# Tuning a nanobody against a winged helix DNA-binding protein

The surface this nanobody (VHH) covers combines helix faces, a stretch of strand and the nearby loops of a winged helix DNA-binding protein from Actinomycetes. It offers several acidic side chains, a patch of alanines and a leucine, and some exposed backbone. All structures and outcomes here are computed from models of the interface, not measured.

Target sequence: MSDPHPTVGLDDTVHQRTRLGILALLRSGVSMEFGALRDTLHLTDGNLNRHIKVLDEAGLIEGSRTTGRGRPRTWFTITEAGRAALDTELTALRALIAAAEE

Starting nanobody: QVQLVESGGGLVQAGGSLRLSCAASGRTDDITVMGWFRRAPGKEREFVATITRSNGRTFYTDSVKGRFTISRDHAKNTVSLQMNSLRPEDTAVYYCAARVRLYEGDVYRRFKYWGQGTRVTVSA

In silico complex, binder last:
């Protein structure tokens, strides 16, 4: 009995260029501010917000808002579900790379 | 407000099966994700499985993949965890949790509602 093809382990919520980048940056459990994520990934506000909403609706990230004298800042961290989903994705990608290099 | 009530815990021998259930009541329209977490003696609570309300997409921690299946019943706002091939290391109190949608302008989201937990003991 053969193992399923590596692409079977890829998940549409995680396997998207921008969302994969967001999860990877947050994987360590670090908290990152909206602007820092945007600038690091070279995104517009609208593009980042769209992908943040997808990840949030799936429960893979969570946000918090800080308030004070300046503009409110929104910070994001990966959830346990998000780390698990990213790790599954990375395992599938490693297998795919190995298969392609044969 | 959302109330979560777990059921189905118990004592089972290794290799056995158990089905946990979680019923949500109250303001359930705002729920976006439901899931299961567990706390083993002397350890921190850990993620087990989640399911999204909108499209039923599931996520699992690695140690339970292939053995546990999370499922939902739309009509009753109930989430179940079918646990097969149980091992002693699955012994824990299992908690149902729900994440809710916040209104426009609120970005902070987390699992806000938690059940009281149901004990699962897996004997060697």

Numbering runs sequentially along each chain, with no antibody scheme applied. In the starting model, the binder's CDR2 places T52 against target A58, R57 against target D11, and F59 against target L60 and A85. In CDR3, R99 and R101 pair with target D56 and E57, while G105, V107 and Y108 meet the target strand around G63 and R65. Framework residue F47 contacts target E80 and A81, and framework K65 hydrogen-bonds to target T88.

Every substitution is made in the binder, and each trial is compared with its parent, the best design up to that point.

## Trial 1: Position 57

Predicted affinity after R to Y at position 57 stands below that of the parent. The arginine lies against target D11 and forms a salt bridge with it, whereas the tyrosine variant cannot be placed reliably on the target. Losing the positive charge beside that aspartate is the likely cost.

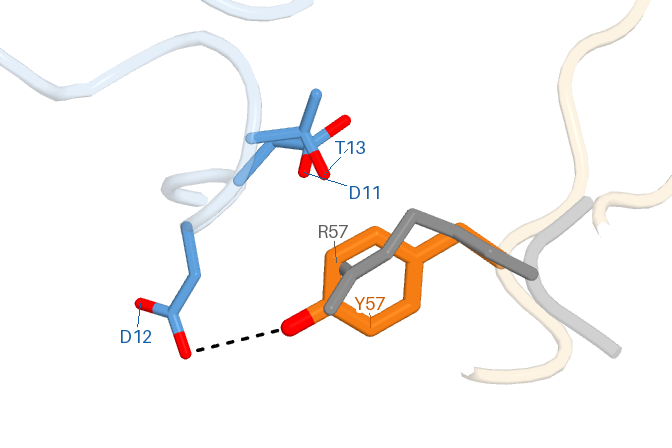
R to Y at position 57, with the old side chain in gray, the new one in orange, and target D11, D12 and T13 in blue. Dashes in these pictures mark polar contacts in a single prediction; the text follows the consensus of the predictions, so the two can differ.

## Trial 2: Positions 33 and 52

Given V to F at position 33 and T to Q at position 52, modelled binding drops. V33 in CDR1 only grazes target E57, A58 and G59, and binder T52 rests on that same alanine. Both replacements are larger, so crowding is plausible, but the variant has no dependable binding geometry and neither substitution is isolated.

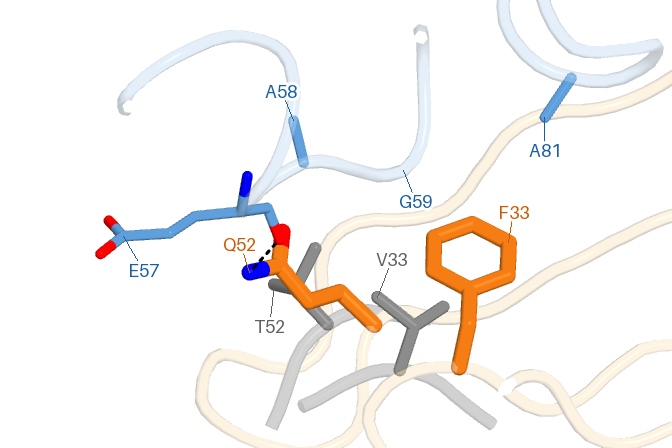
V to F at position 33 and T to Q at position 52, near target E57, A58, G59 and A81.

## Trial 3: Positions 99 and 109

With R to K at both positions 99 and 109, computed affinity comes out behind the parent's. Binder R99 forms a salt bridge with target D56, lies over G59 and hydrogen-bonds to the I61 backbone, while binder R109 hardly reaches the target.

The variant's placement is uncertain even though both charges survive. Lysine may be unable to reproduce the spread of hydrogen bonds that arginine offers at 99, although the second substitution could contribute.

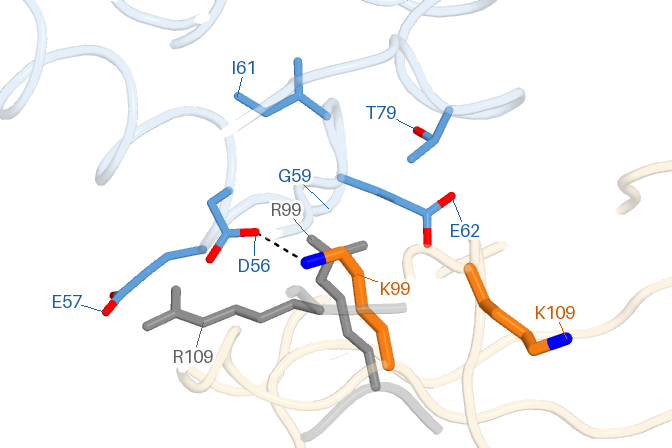
R to K at positions 99 and 109, with target D56, G59, I61 and E62.

## Trial 4: Positions 99 and 108

R to T at position 99 and Y to R at position 108 together yield a binder predicted to be looser. Threonine is probably too short to connect target D56 and I61 as arginine does, and the ring that sits on target G63 is also gone. No clear docking emerges, and either loss could be responsible.

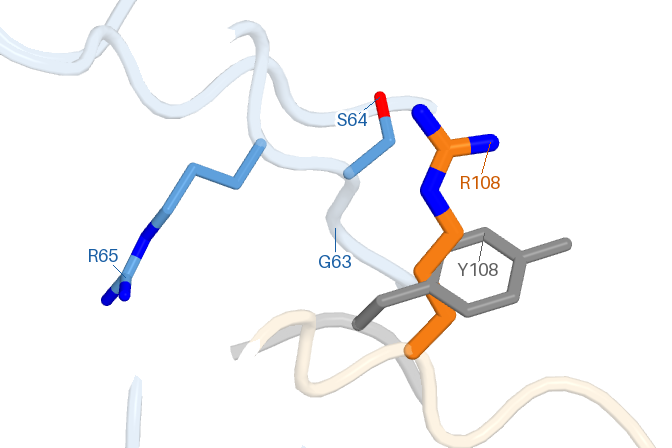
Y to R at position 108, overlaid on the parent's pose beside target G63, S64 and R65.

## Trial 5: Positions 59 and 99

With F to W at position 59 and R to S at position 99, the binder's modelled hold loosens. The phenylalanine fits against target L60 and A85, where tryptophan would need more room, and serine cannot form the salt bridge to target D56. The variant's contacts are too uncertain to separate these explanations.

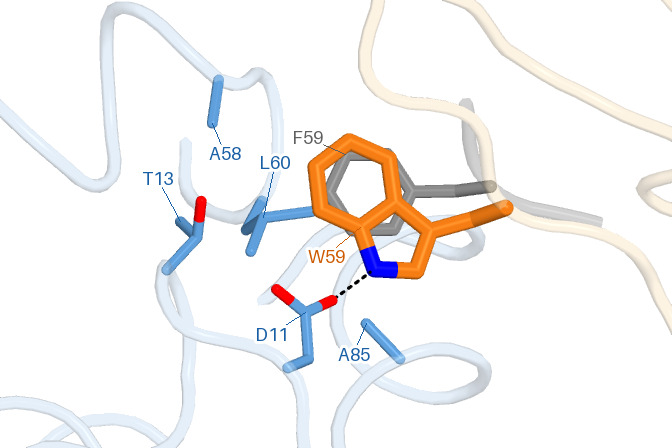
F to W at position 59, among target A58, L60 and A85.

## Trial 6: Position 99

Carrying R to E at position 99, the binder is expected to attach less firmly. This single substitution puts a negative charge where arginine pairs with target D56, and it removes the hydrogen-bond donor for the target's I61 backbone. The model finds no convincing arrangement, consistent with both repulsion and lost bonding.

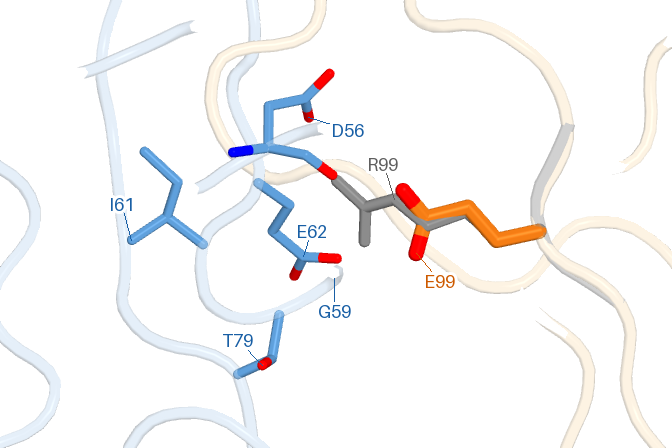
R to E at position 99, superimposed on the parent's pose with target D56, G59 and I61.

## Trial 7: Positions 59 and 99

After F to M at position 59 and R to N at position 99, predicted affinity sits below the parent's. A flexible chain replaces the ring on target L60 and A85, and a short neutral amide replaces the partner of target D56. Either could explain why the variant lacks a well-defined pose. The starting design remains the parent.

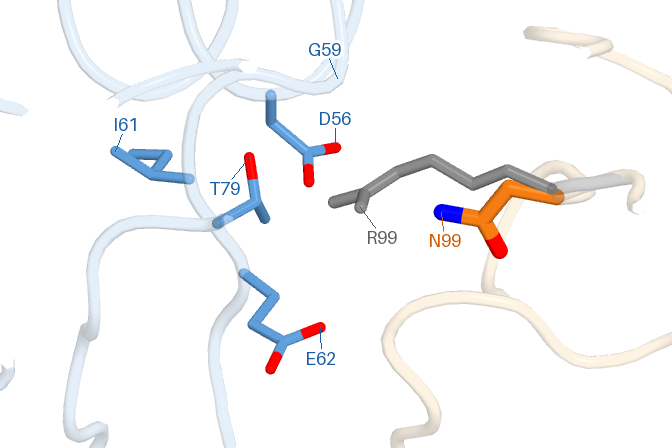
R to N at position 99, laid onto the parent's pose near target D56, G59 and I61.

## Trial 8: Positions 57 and 104

Given R to K at position 57 and E to N at position 104, computed binding rises. Lysine keeps the salt bridge to target D11 without arginine's additional packing. Position 104 in CDR3 makes no lasting contact before or after.

The contacts do not explain the gain. Removing a negative charge might help against an acidic surface, but neither substitution is tested alone. Both are carried forward into the new parent.

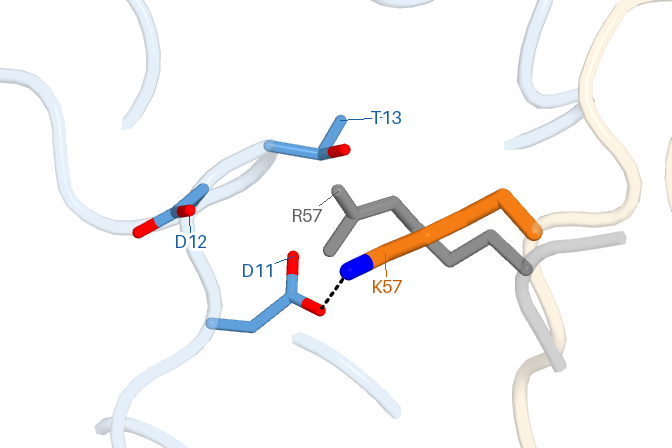
R to K at position 57, beside target D11, D12 and T13.

## Trial 9: Positions 52 and 107

The variant with T to K at position 52 and V to N at position 107 comes out far behind the parent in predicted affinity. In this parent, T52 touches target A58 and V107 leans on target F76. Both target partners are nonpolar and may poorly suit a long charged chain or an amide, though there is no trustworthy pose to confirm it.

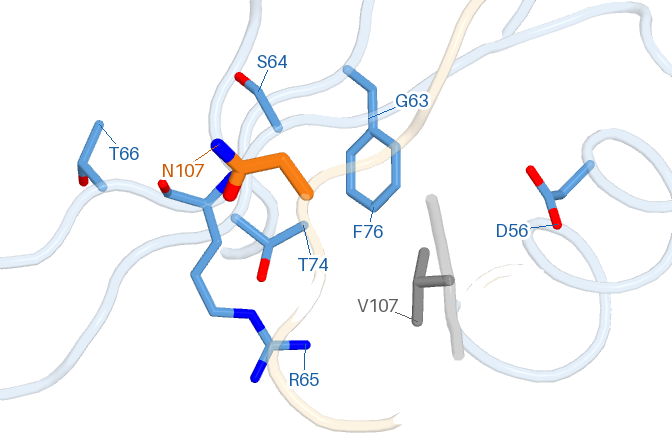
V to N at position 107, overlaid on the parent's pose with target R65, T74 and F76.

## Trial 10: Positions 52 and 107

T to Y at position 52 and V to H at position 107 yield a much looser binder in the prediction. Rings replace the compact side chains that meet target A58 and F76, and the complex becomes poorly defined. Excess bulk at one or both positions is a reasonable guess.

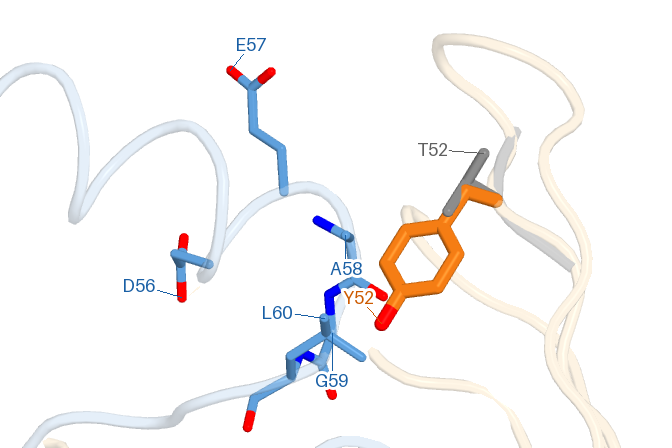
T to Y at position 52, laid onto the parent's pose by target E57, A58 and G59.

## Trial 11: Position 59

With F to S at position 59, the predicted hold on the target loosens sharply. The parent's phenylalanine covers target A58, L60 and A85, while the serine variant has no reliable placement. A small polar side chain probably leaves this hydrophobic patch uncovered, and here no second substitution shares the blame.

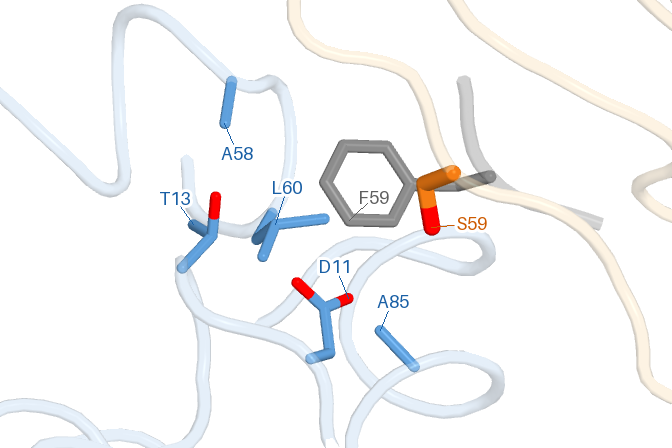
F to S at position 59, facing target A58, L60 and A85.

## Trial 12: Position 99

Carrying R to T at position 99, the binder is predicted to attach far less firmly. In the parent, this arginine hydrogen-bonds to the backbones of target D56 and I61, pairs with the D56 carboxylate and lies across G59. Threonine lacks both the reach and the charge, and no credible docking results. The trouble at 99 therefore seems to go beyond repulsion, since a neutral replacement is also costly.

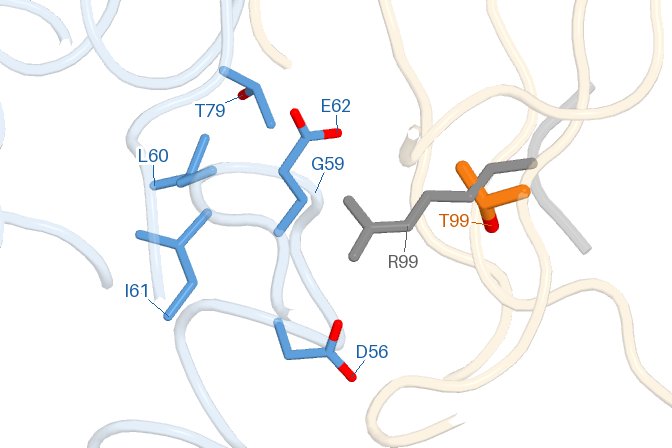
R to T at position 99, with target D56, G59, L60 and I61.

## Trial 13: Positions 108 and 109

Modelled affinity after Y to H at position 108 and R to Y at position 109 stands below the parent's. Binder Y108 lies along target G63, S64, R65 and T74 and hydrogen-bonds to the R65 backbone, whereas histidine only brushes target E62 and G63. Binder R109 forms a salt bridge with target D56 in this parent, whereas tyrosine just skims target G63. Contacts thin out at both positions, so the loss cannot be assigned to one.

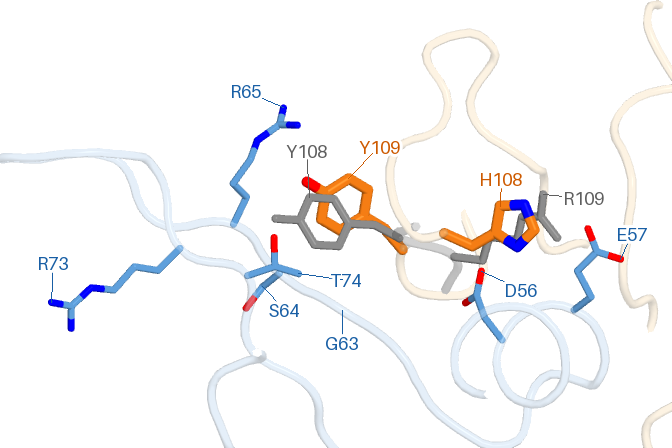
Y to H at position 108 and R to Y at position 109, near target D56, G63, S64, R65 and T74.

## Trial 14: Position 59

Given F to L at position 59, predicted binding drops steeply. Leucine is hydrophobic, like the target's A58, L60 and A85 beneath the parent's ring, yet the variant settles into no clear position. Together with the serine result, this suggests that the patch needs phenylalanine's size and flat shape as well as its greasiness.

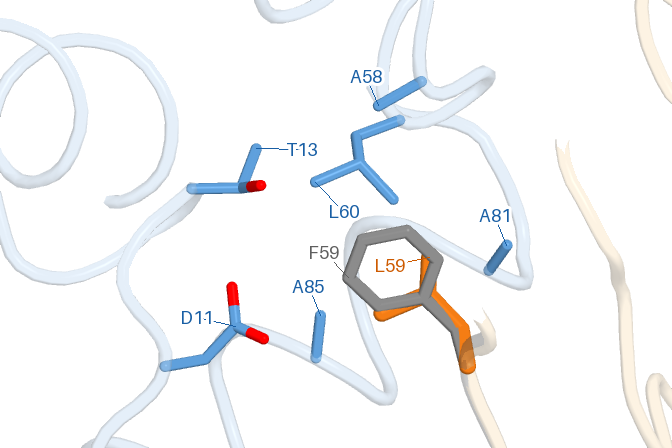
F to L at position 59, superimposed on the parent's pose with target A58, L60, A81 and A85.

## Trial 15: Position 57

With K to F at position 57, computed affinity comes out far behind the parent's. Phenylalanine cannot replace lysine's salt bridge to target D11, and the binding geometry becomes uncertain. As with tyrosine in trial 1, an aromatic ring appears to be a poor exchange for a positive charge beside this acidic loop.

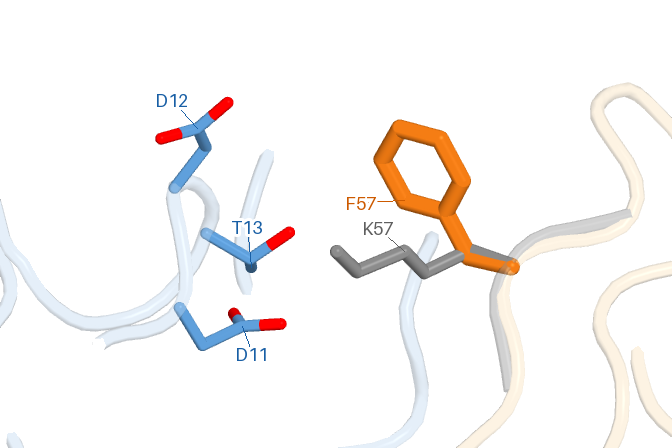
K to F at position 57, overlaid on the parent's pose next to target D11, D12 and T13.

## Trial 16: Position 52

T to V at position 52 yields a binder predicted to be tighter. Both residues rest on target A58, and they have nearly the same shape, but valine has a methyl group where threonine has a hydroxyl. That likely makes a better match to the alanine without demanding more room. V52 is carried forward with K57 and N104.

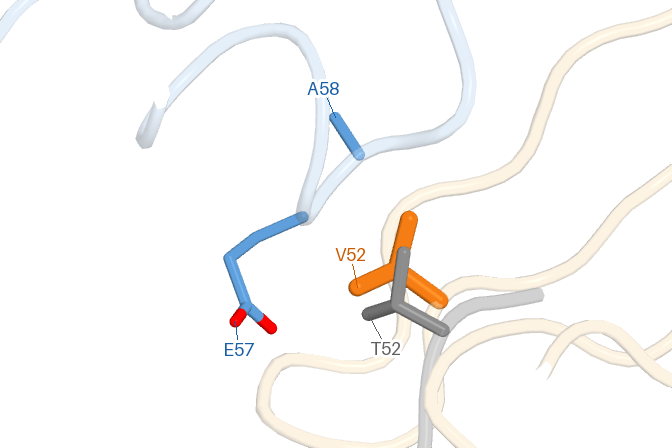
T to V at position 52, beside target E57 and A58.

## Trial 17: Positions 33 and 52

With V to T at position 33 and V to I at position 52, the modelled hold loosens greatly. Threonine adds a hydroxyl where binder V33 lightly meets target E57, A58 and G59, and isoleucine adds a carbon where binder V52 already contacts A58. The variant cannot be positioned with confidence. Polarity at 33, crowding at 52, or both may be responsible.

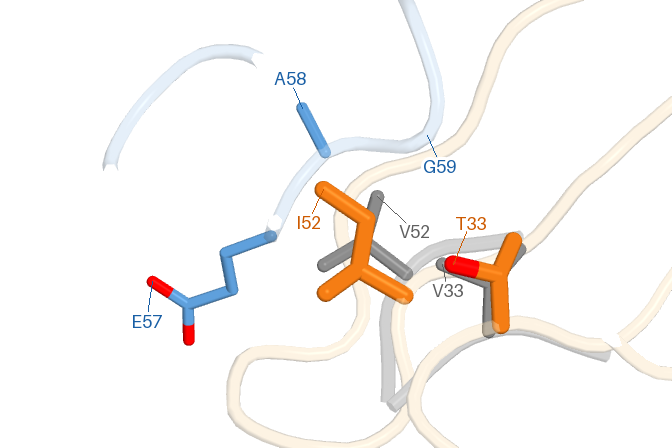
V to T at position 33 and V to I at position 52, with target E57, A58 and G59.

## Trial 18: Positions 107 and 109

Carrying V to T at position 107 and R to G at position 109, the binder is expected to attach more firmly. In this parent, V107 sits against target R65 and R109 has no persistent contact. Afterwards, T107 only grazes target D56, but the G109 backbone hydrogen-bonds to that aspartate. Binder Y108 also gains contact with target T74, and binder R110 gains a hydrogen bond to the target's G63 backbone.

Glycine's flexibility may let CDR3 reseat along the strand, but the gain belongs to the pair, and both are kept.

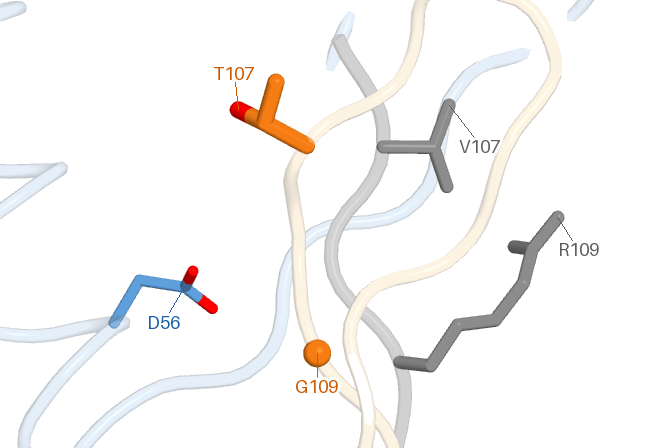
V to T at position 107 and R to G at position 109 near target D56, with the parent laid onto the variant's pose.

## The best design

The design from trial 18 is the best overall: QVQLVESGGGLVQAGGSLRLSCAASGRTDDITVMGWFRRAPGKEREFVATIVRSNGKTFYTDSVKGRFTISRDHAKNTVSLQMNSLRPEDTAVYYCAARVRLYNGDTYGRFKYWGQGTRVTVSA

It differs from the start by T to V at position 52, R to K at 57, E to N at 104, V to T at 107 and R to G at 109. Its predicted binding is far better than the starting nanobody's, although confidence in the modelled interface is only moderate.

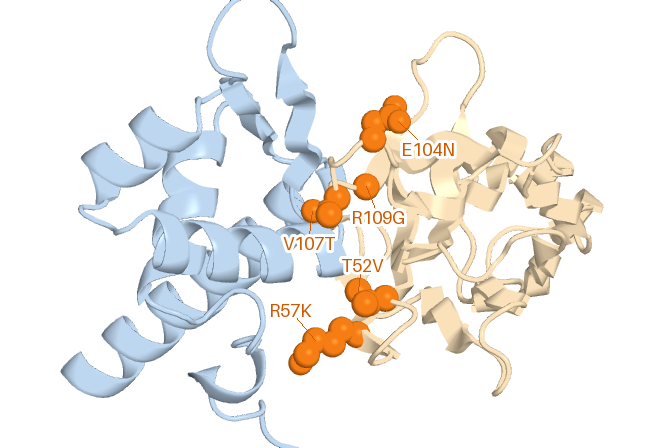
The final complex, with the target in pale blue, the binder in pale orange and the side chains that differ from the start as orange spheres.

## What this target wants from a binder

The predictions favor well-placed positive charges opposite the target's acids. Arginine at binder position 99 engages target D56 and the nearby backbone, and every variant without it fares worse. Position 57 suits lysine or arginine facing target D11.

On the nonpolar patch, they favor a close fit: phenylalanine at 59 over target L60 and A85, and valine at 52 against target A58, with binder V33 alongside. Every larger residue tried at 52 loses ground, though always with a second substitution present.

In CDR3, the best model spreads Y108 across target I52, D56, G63, T74 and F76, with T107 and G109 favored as a pair and R110 bonded to the target strand. Binder F47, K65 and R101 make the same contacts at the start and finish, but their importance is untested.

For predicted affinity, avoid replacing R99, putting aromatic rings at 57, adding bulk around 33 and 52, or assuming that another hydrophobic residue can stand in for F59.